The target is a DUF995 domain-containing protein from Paracoccaceae, and the binder is an antibody Fv, a heavy-chain and a light-chain variable domain, with residues numbered sequentially along each chain.

Target sequence: MRYFCAVLAMMAGPAFSDEWAALDGLEVAAALTDRTVDYEGAWQRFNASGTTLYNAGVDSWGTWAVRGSKYCSQWPPNSAWACFDVDLKVDGSAVRFRGQGADVTVGVYRSTQ

Starting binder sequence: VH: EVKLEESGGGLVQPGGSMKLSCVASGFFGGFINMNWVRQSPEKGLEWVAEISDMPPGRVTYYAESVKGRFTISSDKSKRSVYLQMNNLRAEDTGIYFCSLIVNYYGYWGQGTLVTVSS VL: QAVVTQESALTTSPGETVTLTCRSSTGAISEENYINWVQEKPDHLFTGLIGGGNKRNPGVPARFSGSLIGDKAALTITGAQTDDEAIYFCALYLGVHIVFGGGTKLTVL

Predicted complex (target, then binder):
Amino acid sequence: MRYFCAVLAMMAGPAFSDEWAALDGLEVAAALTDRTVDYEGAWQRFNASGTTLYNAGVDSWGTWAVRGSKYCSQWPPNSAWACFDVDLKVDGSAVRFRGQGADVTVGVYRSTQ
Amino acid sequence: EVKLEESGGGLVQPGGSMKLSCVASGFFGGFINMNWVRQSPEKGLEWVAEISDMPPGRVTYYAESVKGRFTISSDKSKRSVYLQMNNLRAEDTGIYFCSLIVNYYGYWGQGTLVTVSS
Amino acid sequence: QAVVTQESALTTSPGETVTLTCRSSTGAISEENYINWVQEKPDHLFTGLIGGGNKRNPGVPARFSGSLIGDKAALTITGAQTDDEAIYFCALYLGVHIVFGGGTKLTVL
């Protein structure tokens, strides 16, 4: 459901405070472009140029793109592209990437201050 | 210094199962691509499986010869990678090495021997 | 299935420059194949030499260098030493797969 809040807004409850909304391709681009997210022990920046910087103590550069409704990236020396479904937390604080099987990673938006 | 130590090899009958382990120690950061590679007199070095960091997640890849029979997995908290090998065949016999790629640099363990024989 | 081909054996002398090559059946080797070079010494002792085509592993002597020459990848040993006698493998990414060459046995006499 793209917008579940219209039906549930009449209840005015907290039922959706911990929920995730699946993103389409334009929404994925908007959620990630020029943003930085924090992971456990790492962080990642998604540049509008199509480059992406991942840091887990050491900088690693890759290339990212939106393909269909997915976030995709390529990280040398592996020439393959890996793609992930992306959800946005309803409160806007975080994104969630869903990969193969149970591979789920939450990135919390970094404070700009 | 990065060090890798494989274990779990031994003698097994065709159709059997075995699980290999590799423990990594030492300082390494950045991307971690962990591989199983085997060596046999008949085929030389043959890549078997990879579990790669593909931020923000991880991805697995398999050689066609082992797909569906072997499963690579990892335990980040134990700095370990595993190879579950099922339905083993005589041609799976070899020395199995754990290999780690960190920032393009390849590191190798000492190997563990797997013998598949009746 | 892709095949990666190396010279089966080469002989050199101490102080000489020797070049080992690596060729792919799928076409010209490029930077996107991220060539690795690995040395095997007796009792299956493997040491990574070159990664990412031309990046020398920490601690590897400067006499080892990796490059692309024409359609092939090359490992050059400038000023070979007797201790360089070993088997040398190249490995390259071909899509999602890693393919090893058959290895070159280098003799230093």

All structures and binding outcomes described here were produced by computational prediction; none was measured in a laboratory.

The first variant carried the heavy-chain swap Phe31Trp, in CDR-H1. Phe31 packed against Tyr54, Ser60 and Trp75 of the target. Carrying Phe31Trp, the binder was predicted to be unchanged in binding in relation to the working design, so the swap was not kept. Trp31 rested on the same three target residues. Elsewhere, light-chain Gly95 gained a backbone-to-backbone hydrogen bond with target Ser79, while heavy-chain Pro56 lost its backbone hydrogen bond to Thr105 and heavy-chain Tyr104 lost its packing on Pro76 and Pro77. One large aromatic side chain had replaced another, which probably explains why so little changed at this position.

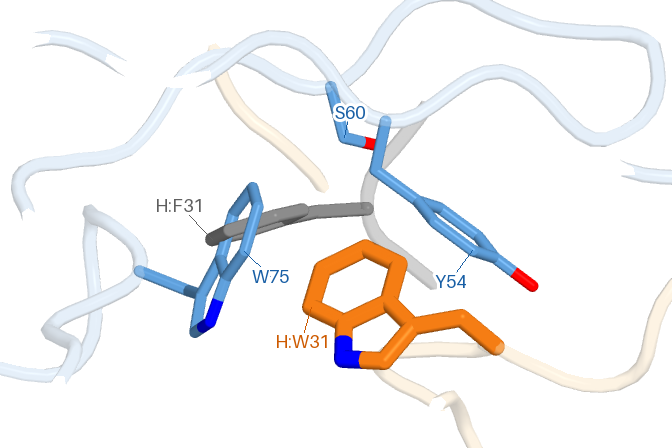
Close-up of heavy-chain Phe31Trp, with the old binder laid onto the new pose: old side chain gray, new one orange, and target residues Tyr54, Ser60 and Trp75 blue. In every panel, a dashed line is a polar contact in that particular model; a bond that most other predictions lack is treated as absent in the text.

The next variant combined two heavy-chain swaps, Gly57Glu in CDR-H2 and Tyr104Phe in CDR-H3. Gly57 lay lightly against target Phe84, Asp103 and Thr105, and Tyr104 packed on Pro76 and Pro77. Relative to the working design, the pair was predicted to make the binder a poorer binder of the target, and neither swap was kept. The complex could not be modelled reliably, so no new contacts can be read from it. Glutamate would have brought a negative charge close to the target's own Asp103, a likely source of repulsion, but the pair was never separated and Tyr104Phe may have contributed.

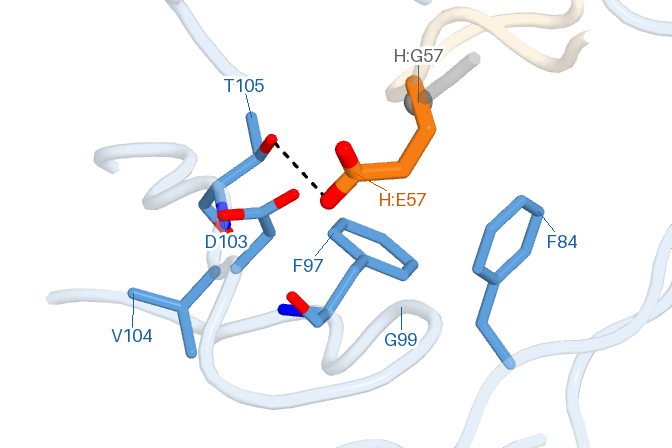
Close-up of heavy-chain Gly57Glu, with target residues Phe84, Phe97, Gly99, Asp103, Val104 and Thr105.

Next came heavy-chain Ser52Gln, in CDR-H2. Ser52 made only slight contact with target Asn78. For Ser52Gln, binding was predicted to improve over the working design, and the swap was carried forward. Gln52 still touched the target only lightly, at Trp75 and Asn78. Nearby, heavy-chain Glu50 now packed on Asn78, although Tyr104 lost Pro77 and light-chain Tyr93 lost Asn78. A longer polar side chain probably suits this partly polar patch, but the contacts alone do not account for the gain.

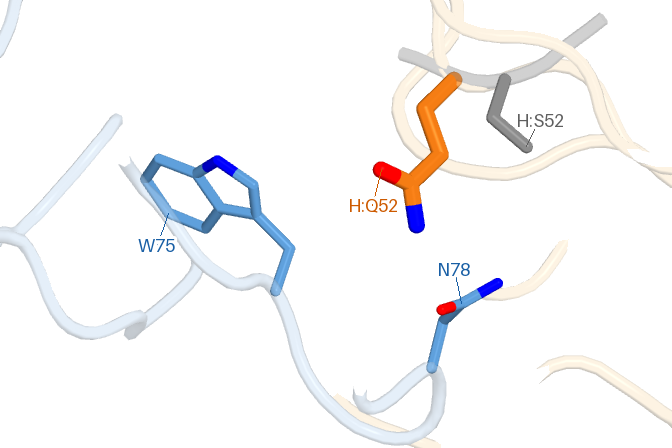
Close-up of heavy-chain Ser52Gln, with target residues Trp75 and Asn78.

The following variant had heavy-chain Pro56Leu, also in CDR-H2. Pro56 packed on target Tyr71, Phe84 and Phe97, and its backbone hydrogen-bonded to Thr105. Carrying Pro56Leu, the binder was predicted to be greatly impaired in binding in relation to the working design, and proline was retained. Leu56 kept all three packing contacts and added Tyr39, but the hydrogen bond to Thr105 now came from the backbone of neighboring Pro55. Pro55 lost its packing on Thr105, Met54 lost Tyr54, and Phe27 gained Val58. Leucine is nonpolar too, so greasiness alone was evidently not enough; the bulkier side chain may have disturbed the loop, though the contacts do not explain so large a drop.

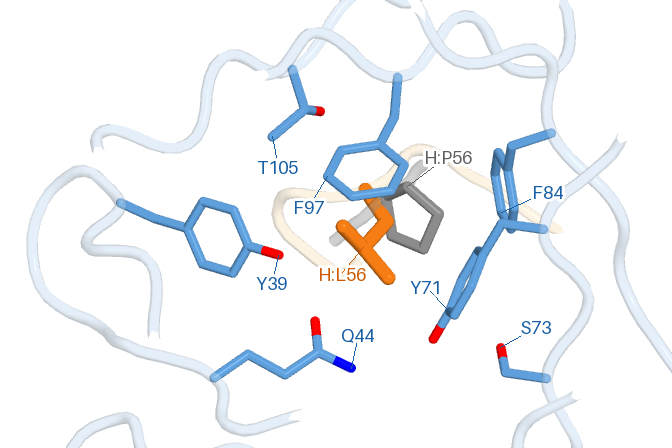
Close-up of heavy-chain Pro56Leu, with target residues Tyr39, Gln44, Tyr71, Ser73, Phe84, Phe97 and Thr105.

Attention then moved to the light chain, with Tyr93Leu in CDR-L3. Tyr93 packed on target Pro77. Relative to the working design, Tyr93Leu was predicted to make the binder a far poorer binder of the target, and tyrosine stayed. The model gave no dependable placement for the new complex. Leucine has neither the aromatic ring nor the hydroxyl of tyrosine, and losing that flat surface beside a proline is a plausible cause.

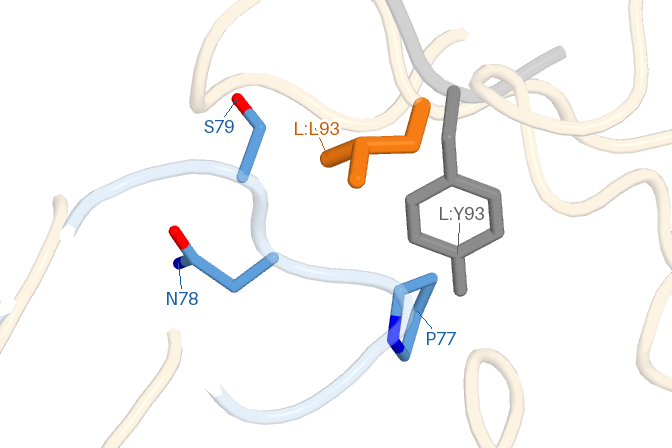
Close-up of light-chain Tyr93Leu, with target residues Pro77, Asn78 and Ser79.

The next swap was heavy-chain Glu50Ser, in CDR-H2. Glu50 both hydrogen-bonded to and packed on target Asn78. For Glu50Ser, binding was predicted to deteriorate versus the working design, and glutamate was kept. Ser50 held no lasting contact with the target, while Phe27 gained packing on Val58. Serine is probably too short to replace glutamate's reach to Asn78.

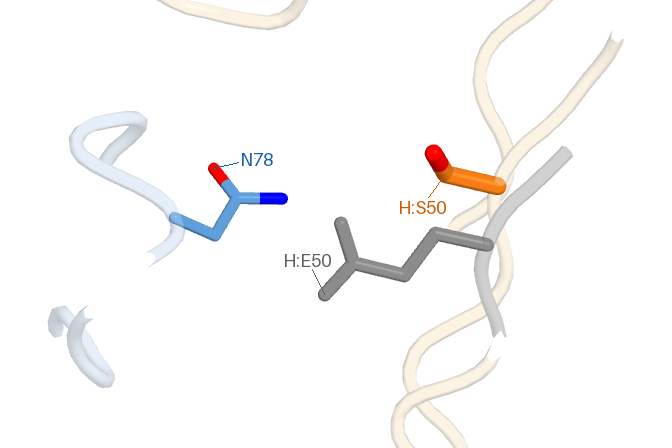
Close-up of heavy-chain Glu50Ser, with target residue Asn78.

Heavy-chain Gly29Ala, in CDR-H1, followed. Gly29 was only in light contact with target Tyr54 and Ala56. Carrying Gly29Ala, the binder was predicted to be improved in binding in relation to the working design, and alanine joined it. Ala29 touched Gly41 and Ala56, again lightly. The added methyl group is small and nonpolar, so it could fit here at little cost, but these contacts do not explain the improvement.

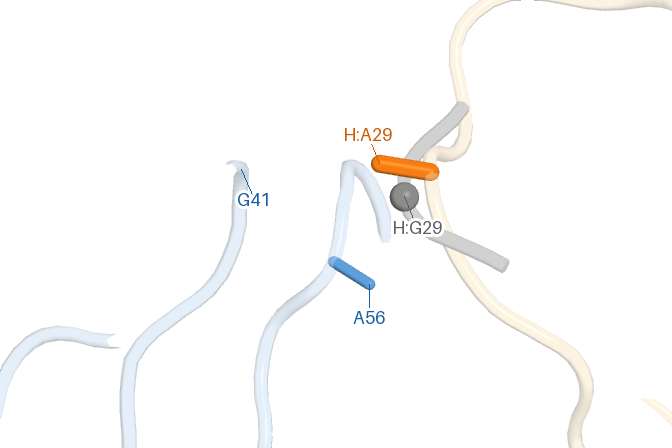
Close-up of heavy-chain Gly29Ala, with target residues Gly41 and Ala56.

The next variant paired two heavy-chain swaps in CDR-H1, Phe31Val and Asn33Thr. By this stage Phe31 had no lasting contact with the target, and Asn33 lay lightly against Trp75, Pro76, Pro77 and Asn78. Relative to the working design, the pair was predicted to make the binder a better binder of the target, and both swaps were carried forward. Val31 packed on Ser60 and Trp75, with a backbone hydrogen bond to Ser60, and Thr33 packed on Pro77. Elsewhere, Ala29 gained Val58, Pro55 gained Gln44, and the side chain of Gln52 hydrogen-bonded to the backbone of Trp75. In exchange, Ile32 and Met54 lost Tyr54, and Pro55 lost Thr105. Smaller side chains may have let the loop settle closer, but the credit cannot be divided between them.

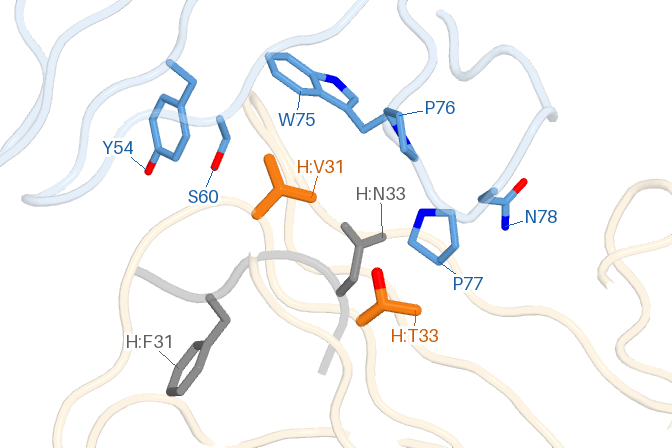
Close-up of heavy-chain Phe31Val and Asn33Thr, with target residues Tyr54, Ser60, Trp75, Pro76, Pro77 and Asn78.

Position 52 was then revisited with heavy-chain Gln52Leu. Gln52 was using its side chain to hydrogen-bond to the backbone of target Trp75. For Gln52Leu, binding was predicted to deteriorate sharply versus the working design, and glutamine stayed. Leu52 packed on Asn78 but could not form the hydrogen bond. Val31 gained Tyr54, while Ala29 lost Val58, Thr33 lost Pro77, and light-chain Gly95 lost its backbone hydrogen bond to Ser79. The likely reason is that a nonpolar side chain cannot meet the polar demand of this spot.

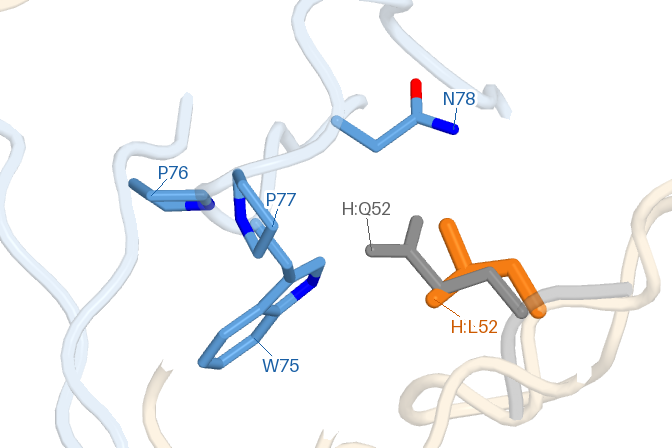
Close-up of heavy-chain Gln52Leu, with target residues Trp75, Pro76, Pro77 and Asn78.

The light-chain swap Gly95Leu, in CDR-L3, came next. The backbone of Gly95 hydrogen-bonded to target Ser79. Carrying Gly95Leu, the binder was predicted to be unchanged in binding in relation to the working design, and glycine was retained. Leu95 kept a hydrogen bond to Ser79, now backbone to backbone, and its side chain packed on Ala80. Val31 gained Tyr54, but Ala29 lost Val58. Because the backbone makes the bond, the side chain could probably change without breaking it.

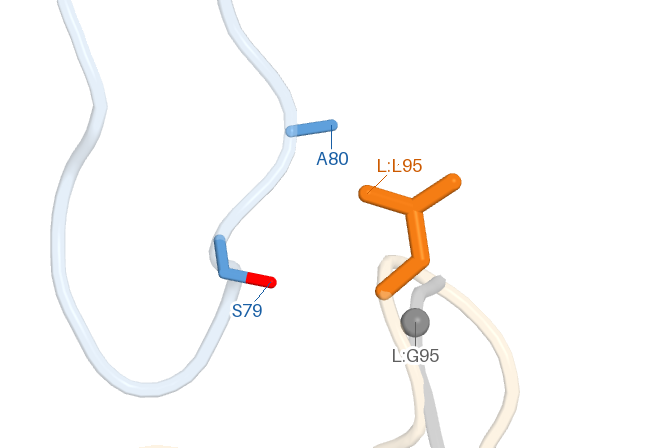
Close-up of light-chain Gly95Leu, with target residues Ser79 and Ala80.

Heavy-chain Ile101Leu, in CDR-H3, was the next variant. Ile101 packed on target Pro77. Relative to the working design, Ile101Leu was predicted to make the binder a poorer binder of the target, and isoleucine stayed. Leu101 met Pro77 only lightly, and Thr33 lost its packing there as well. The two side chains match in size and polarity, so their difference in shape probably mattered.

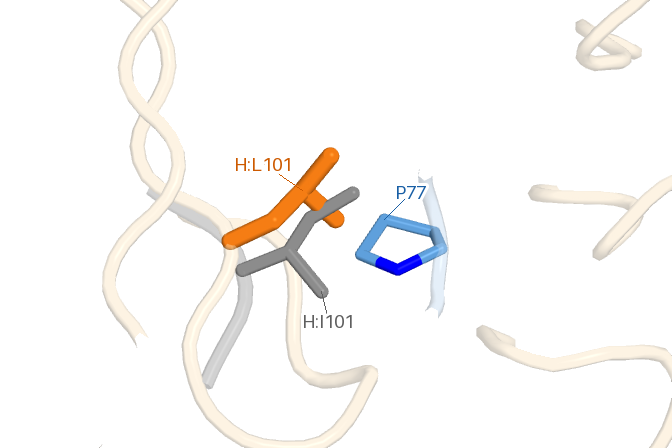
Close-up of heavy-chain Ile101Leu, with target residue Pro77.

Next was heavy-chain Gly30Thr, in CDR-H1. Gly30 lay lightly against target Tyr54, Ala56, Val58 and Ser60. For Gly30Thr, binding was predicted to deteriorate sharply versus the working design, and glycine was kept. Thr30 packed on Ala56, but Ala29 lost Val58, and Val31 lost both its packing on Ser60 and its backbone hydrogen bond there. The added bulk probably displaced its neighbors, costing more than the new contact returned.

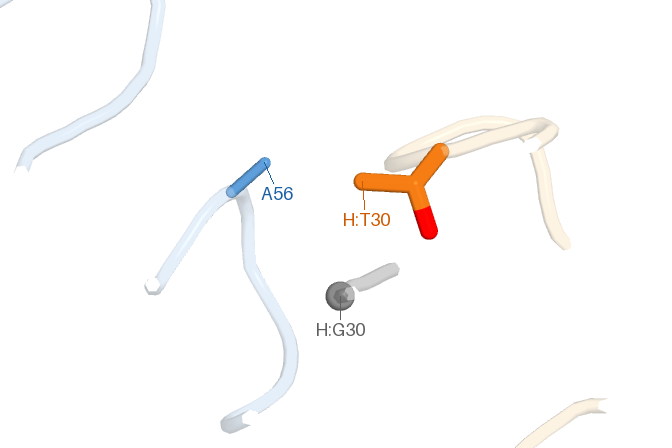
Close-up of heavy-chain Gly30Thr, with the old binder laid onto the new pose and target residue Ala56 drawn.

Two heavy-chain swaps came together next, Thr33Ile in CDR-H1 and Asn103Met in CDR-H3. Thr33 packed on target Pro77, and Asn103 lightly touched Val58, Asp59 and Ser60. Carrying both, the binder was predicted to be greatly impaired in binding in relation to the working design, and neither was kept. Ile33 still packed on Pro77, and Met103 still lay lightly by Val58 and Asp59. The losses lay elsewhere: the hydrogen bond from Gln52 to the backbone of Trp75, and the packing of Pro56 on Thr105. Both swaps removed polarity, which may have hurt, but their effects cannot be separated.

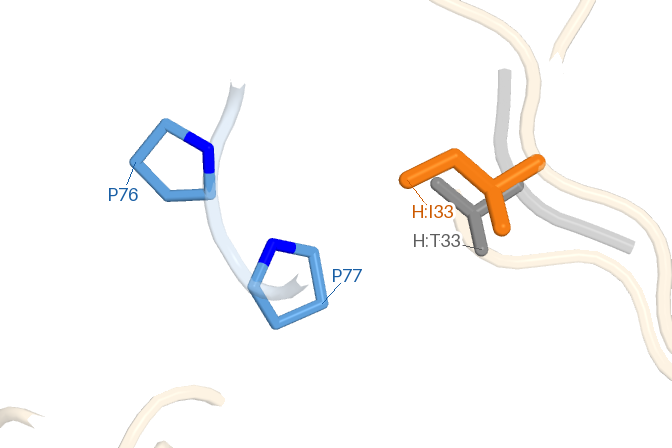
Close-up of heavy-chain Thr33Ile, with target residues Pro76 and Pro77.

The next variant had heavy-chain Pro55Tyr, in CDR-H2. Pro55 packed on target Gln44, Tyr54 and Trp75. Relative to the working design, Pro55Tyr was predicted to make the binder a far poorer binder of the target, and proline stayed. Tyr55 packed on Tyr39 and Thr105 instead. Gly30 gained a backbone-to-backbone hydrogen bond with Ala56, and Val59 gained Ala82, but Ala29 lost Val58, Thr33 lost Pro77, and Pro56 lost its backbone hydrogen bond to Thr105. Tyrosine was probably too large for the space proline had filled.

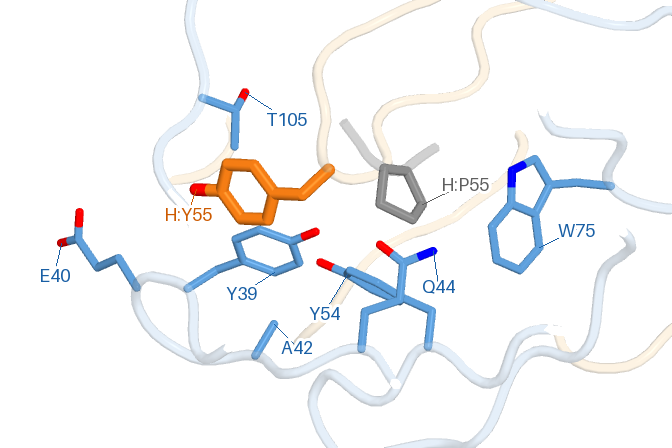
Close-up of heavy-chain Pro55Tyr, with target residues Tyr39, Glu40, Ala42, Gln44, Tyr54, Trp75 and Thr105.

Three swaps were then combined: heavy-chain Gly57Ala in CDR-H2, heavy-chain Asn103Gln in CDR-H3, and light-chain Tyr34Trp in CDR-L1. Gly57 lightly touched target Phe84, Asn103 lay near Val58, Asp59 and Ser60, and Tyr34 packed on Pro76 and Pro77. For this trio, binding was predicted to improve over the working design, and all three were carried forward. Ala57 now packed on Phe84 and Gln103 on Val58, while Trp34 kept both prolines. Slightly larger side chains probably filled the surface better, though no single swap can claim the gain.

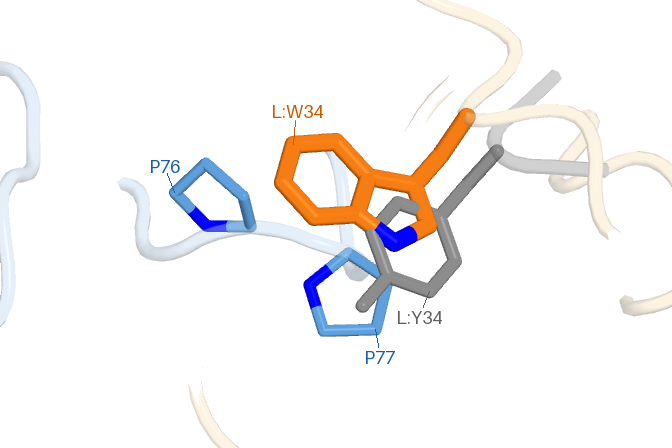
Close-up of light-chain Tyr34Trp, with target residues Pro76 and Pro77.

Another trio followed: heavy-chain Gly30Leu and Pro55Gly, with light-chain Tyr93Phe. Gly30 lay lightly against target Tyr54, Ala56, Val58 and Ser60; Pro55 packed on Gln44, Tyr54 and Trp75; and Tyr93 packed on Pro77 and Asn78. Carrying these swaps, the binder was predicted to be greatly impaired in binding in relation to the working design, and none was kept. The whole binder shifted on the target. Leu30 only grazed Gly41, Gly55 made light contacts with Tyr39, Tyr54 and Thr105, and Phe93 kept Pro77 but not Asn78. Val31 lost Ser60 entirely, and Thr33 lost Pro77. Bulk at position 30 and lost bulk at 55 may both have contributed; the trio does not say which mattered most.

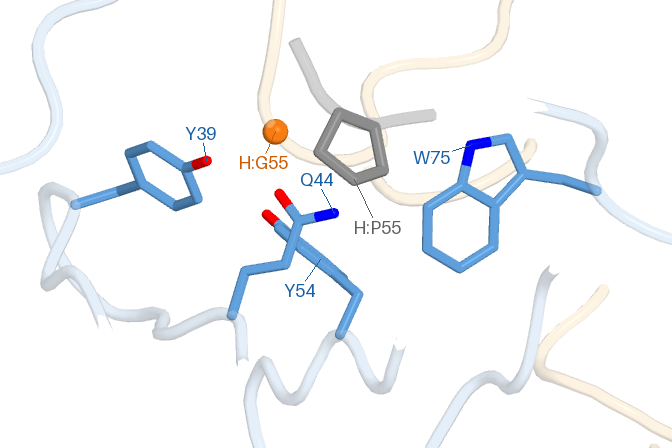
Close-up of heavy-chain Pro55Gly, with target residues Tyr39, Gln44, Tyr54 and Trp75.

The next variant joined heavy-chain Gly30Lys and Pro56Ser with light-chain Tyr93Asn. Gly30 and Tyr93 had the contacts just described for the working design, while Pro56 packed on target Phe84, Phe97 and Thr105 and hydrogen-bonded to Thr105 through its backbone. Relative to the working design, the trio was predicted to make the binder a far poorer binder of the target, and none of it was kept. No trustworthy arrangement emerged, so the new contacts are unknown. Small, polar serine probably suits the nonpolar surroundings of Pro56 poorly, but the share of each swap is unresolved.

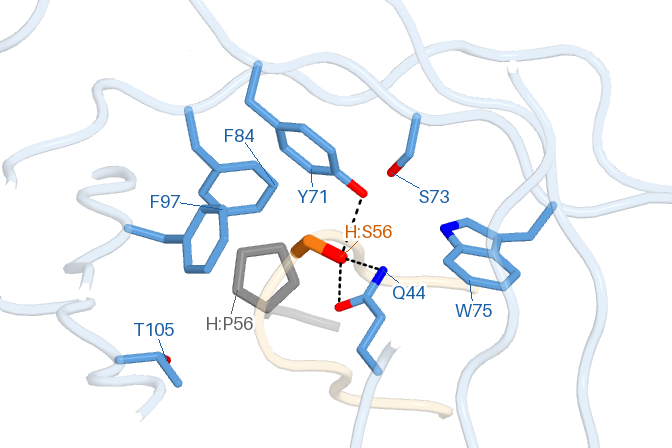
Close-up of heavy-chain Pro56Ser, with target residues Gln44, Tyr71, Ser73, Trp75, Phe84, Phe97 and Thr105.

A further variant combined three heavy-chain swaps: Ala29Phe in CDR-H1, and Glu50Thr and Gln52Leu in CDR-H2. Ala29 packed on target Val58, Glu50 hydrogen-bonded to Asn78, and the side chain of Gln52 hydrogen-bonded to the backbone of Trp75. For this trio, binding was predicted to deteriorate sharply versus the working design, and the earlier residues stayed. Again the complex was not placed with confidence. Leucine at 52 cannot make glutamine's hydrogen bond, a likely part of the loss given its poor prediction alone; the other two contributions remain unknown.

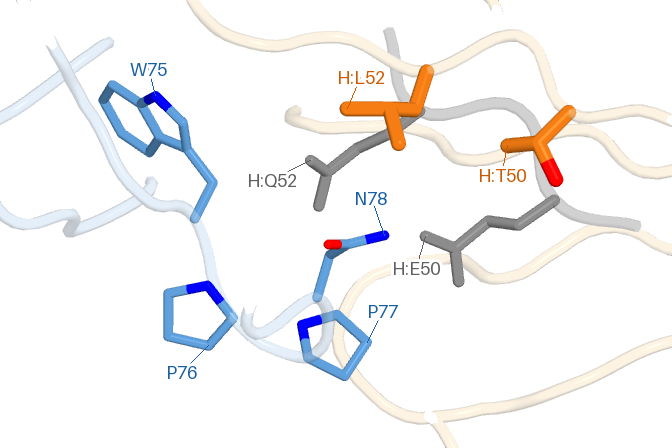
Close-up of heavy-chain Glu50Thr and Gln52Leu, with target residues Trp75, Pro76, Pro77 and Asn78.

The best design overall was therefore the one carrying heavy-chain Gly29Ala, Phe31Val, Asn33Thr, Ser52Gln, Gly57Ala and Asn103Gln, with light-chain Tyr34Trp. It was predicted to bind far better than the starting design.

Final binder sequence: VH: EVKLEESGGGLVQPGGSMKLSCVASGFFAGVITMNWVRQSPEKGLEWVAEIQDMPPARVTYYAESVKGRFTISSDKSKRSVYLQMNNLRAEDTGIYFCSLIVQYYGYWGQGTLVTVSS VL: QAVVTQESALTTSPGETVTLTCRSSTGAISEENWINWVQEKPDHLFTGLIGGGNKRNPGVPARFSGSLIGDKAALTITGAQTDDEAIYFCALYLGVHIVFGGGTKLTVL

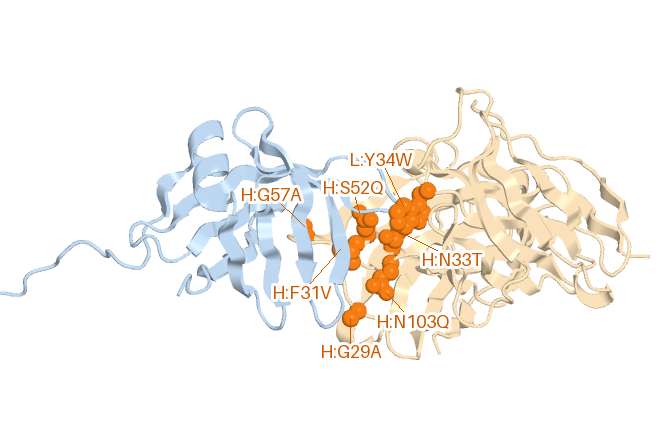
The whole final complex, with the target pale blue, the binder pale orange, and the side chains that differ from the start shown as orange spheres.

What does this target want from a binder? The predictions favor a compact heavy-chain CDR-H2 with proline at both 55 and 56. Pro55 packs on target Gln44, Tyr54 and Trp75, and Pro56 on Phe84, Phe97 and Thr105. Leucine at 56 and tyrosine at 55 each did badly alone; serine at 56 and glycine at 55 appeared only in losing combinations.

Beside them, the predictions favor side chains that are polar and long enough to reach: Gln52 for the backbone of Trp75, and Glu50 for Asn78. Avoid leucine at 52 and serine at 50.

Around Pro76 and Pro77, they favor light-chain aromatics, with Tyr93 kept and Trp34 promising, though Trp34 was tested only in company. Heavy-chain Ile101 is preferred to leucine, and Thr33 looks suitable, with its own share of the gain unproven.

In CDR-H1, keep Gly30, since threonine there was strongly unfavorable alone, and keep residue 29 small, as alanine. Val31 arrived in a winning pair, while tryptophan in place of the original phenylalanine changed little. Ala57 and Gln103 also came with a favorable group, so their individual value is open. Glutamate at 57 is best avoided near target Asp103, with the caution that it too was tested in a pair. Light-chain position 95 looks tolerant, provided its backbone can still reach Ser79.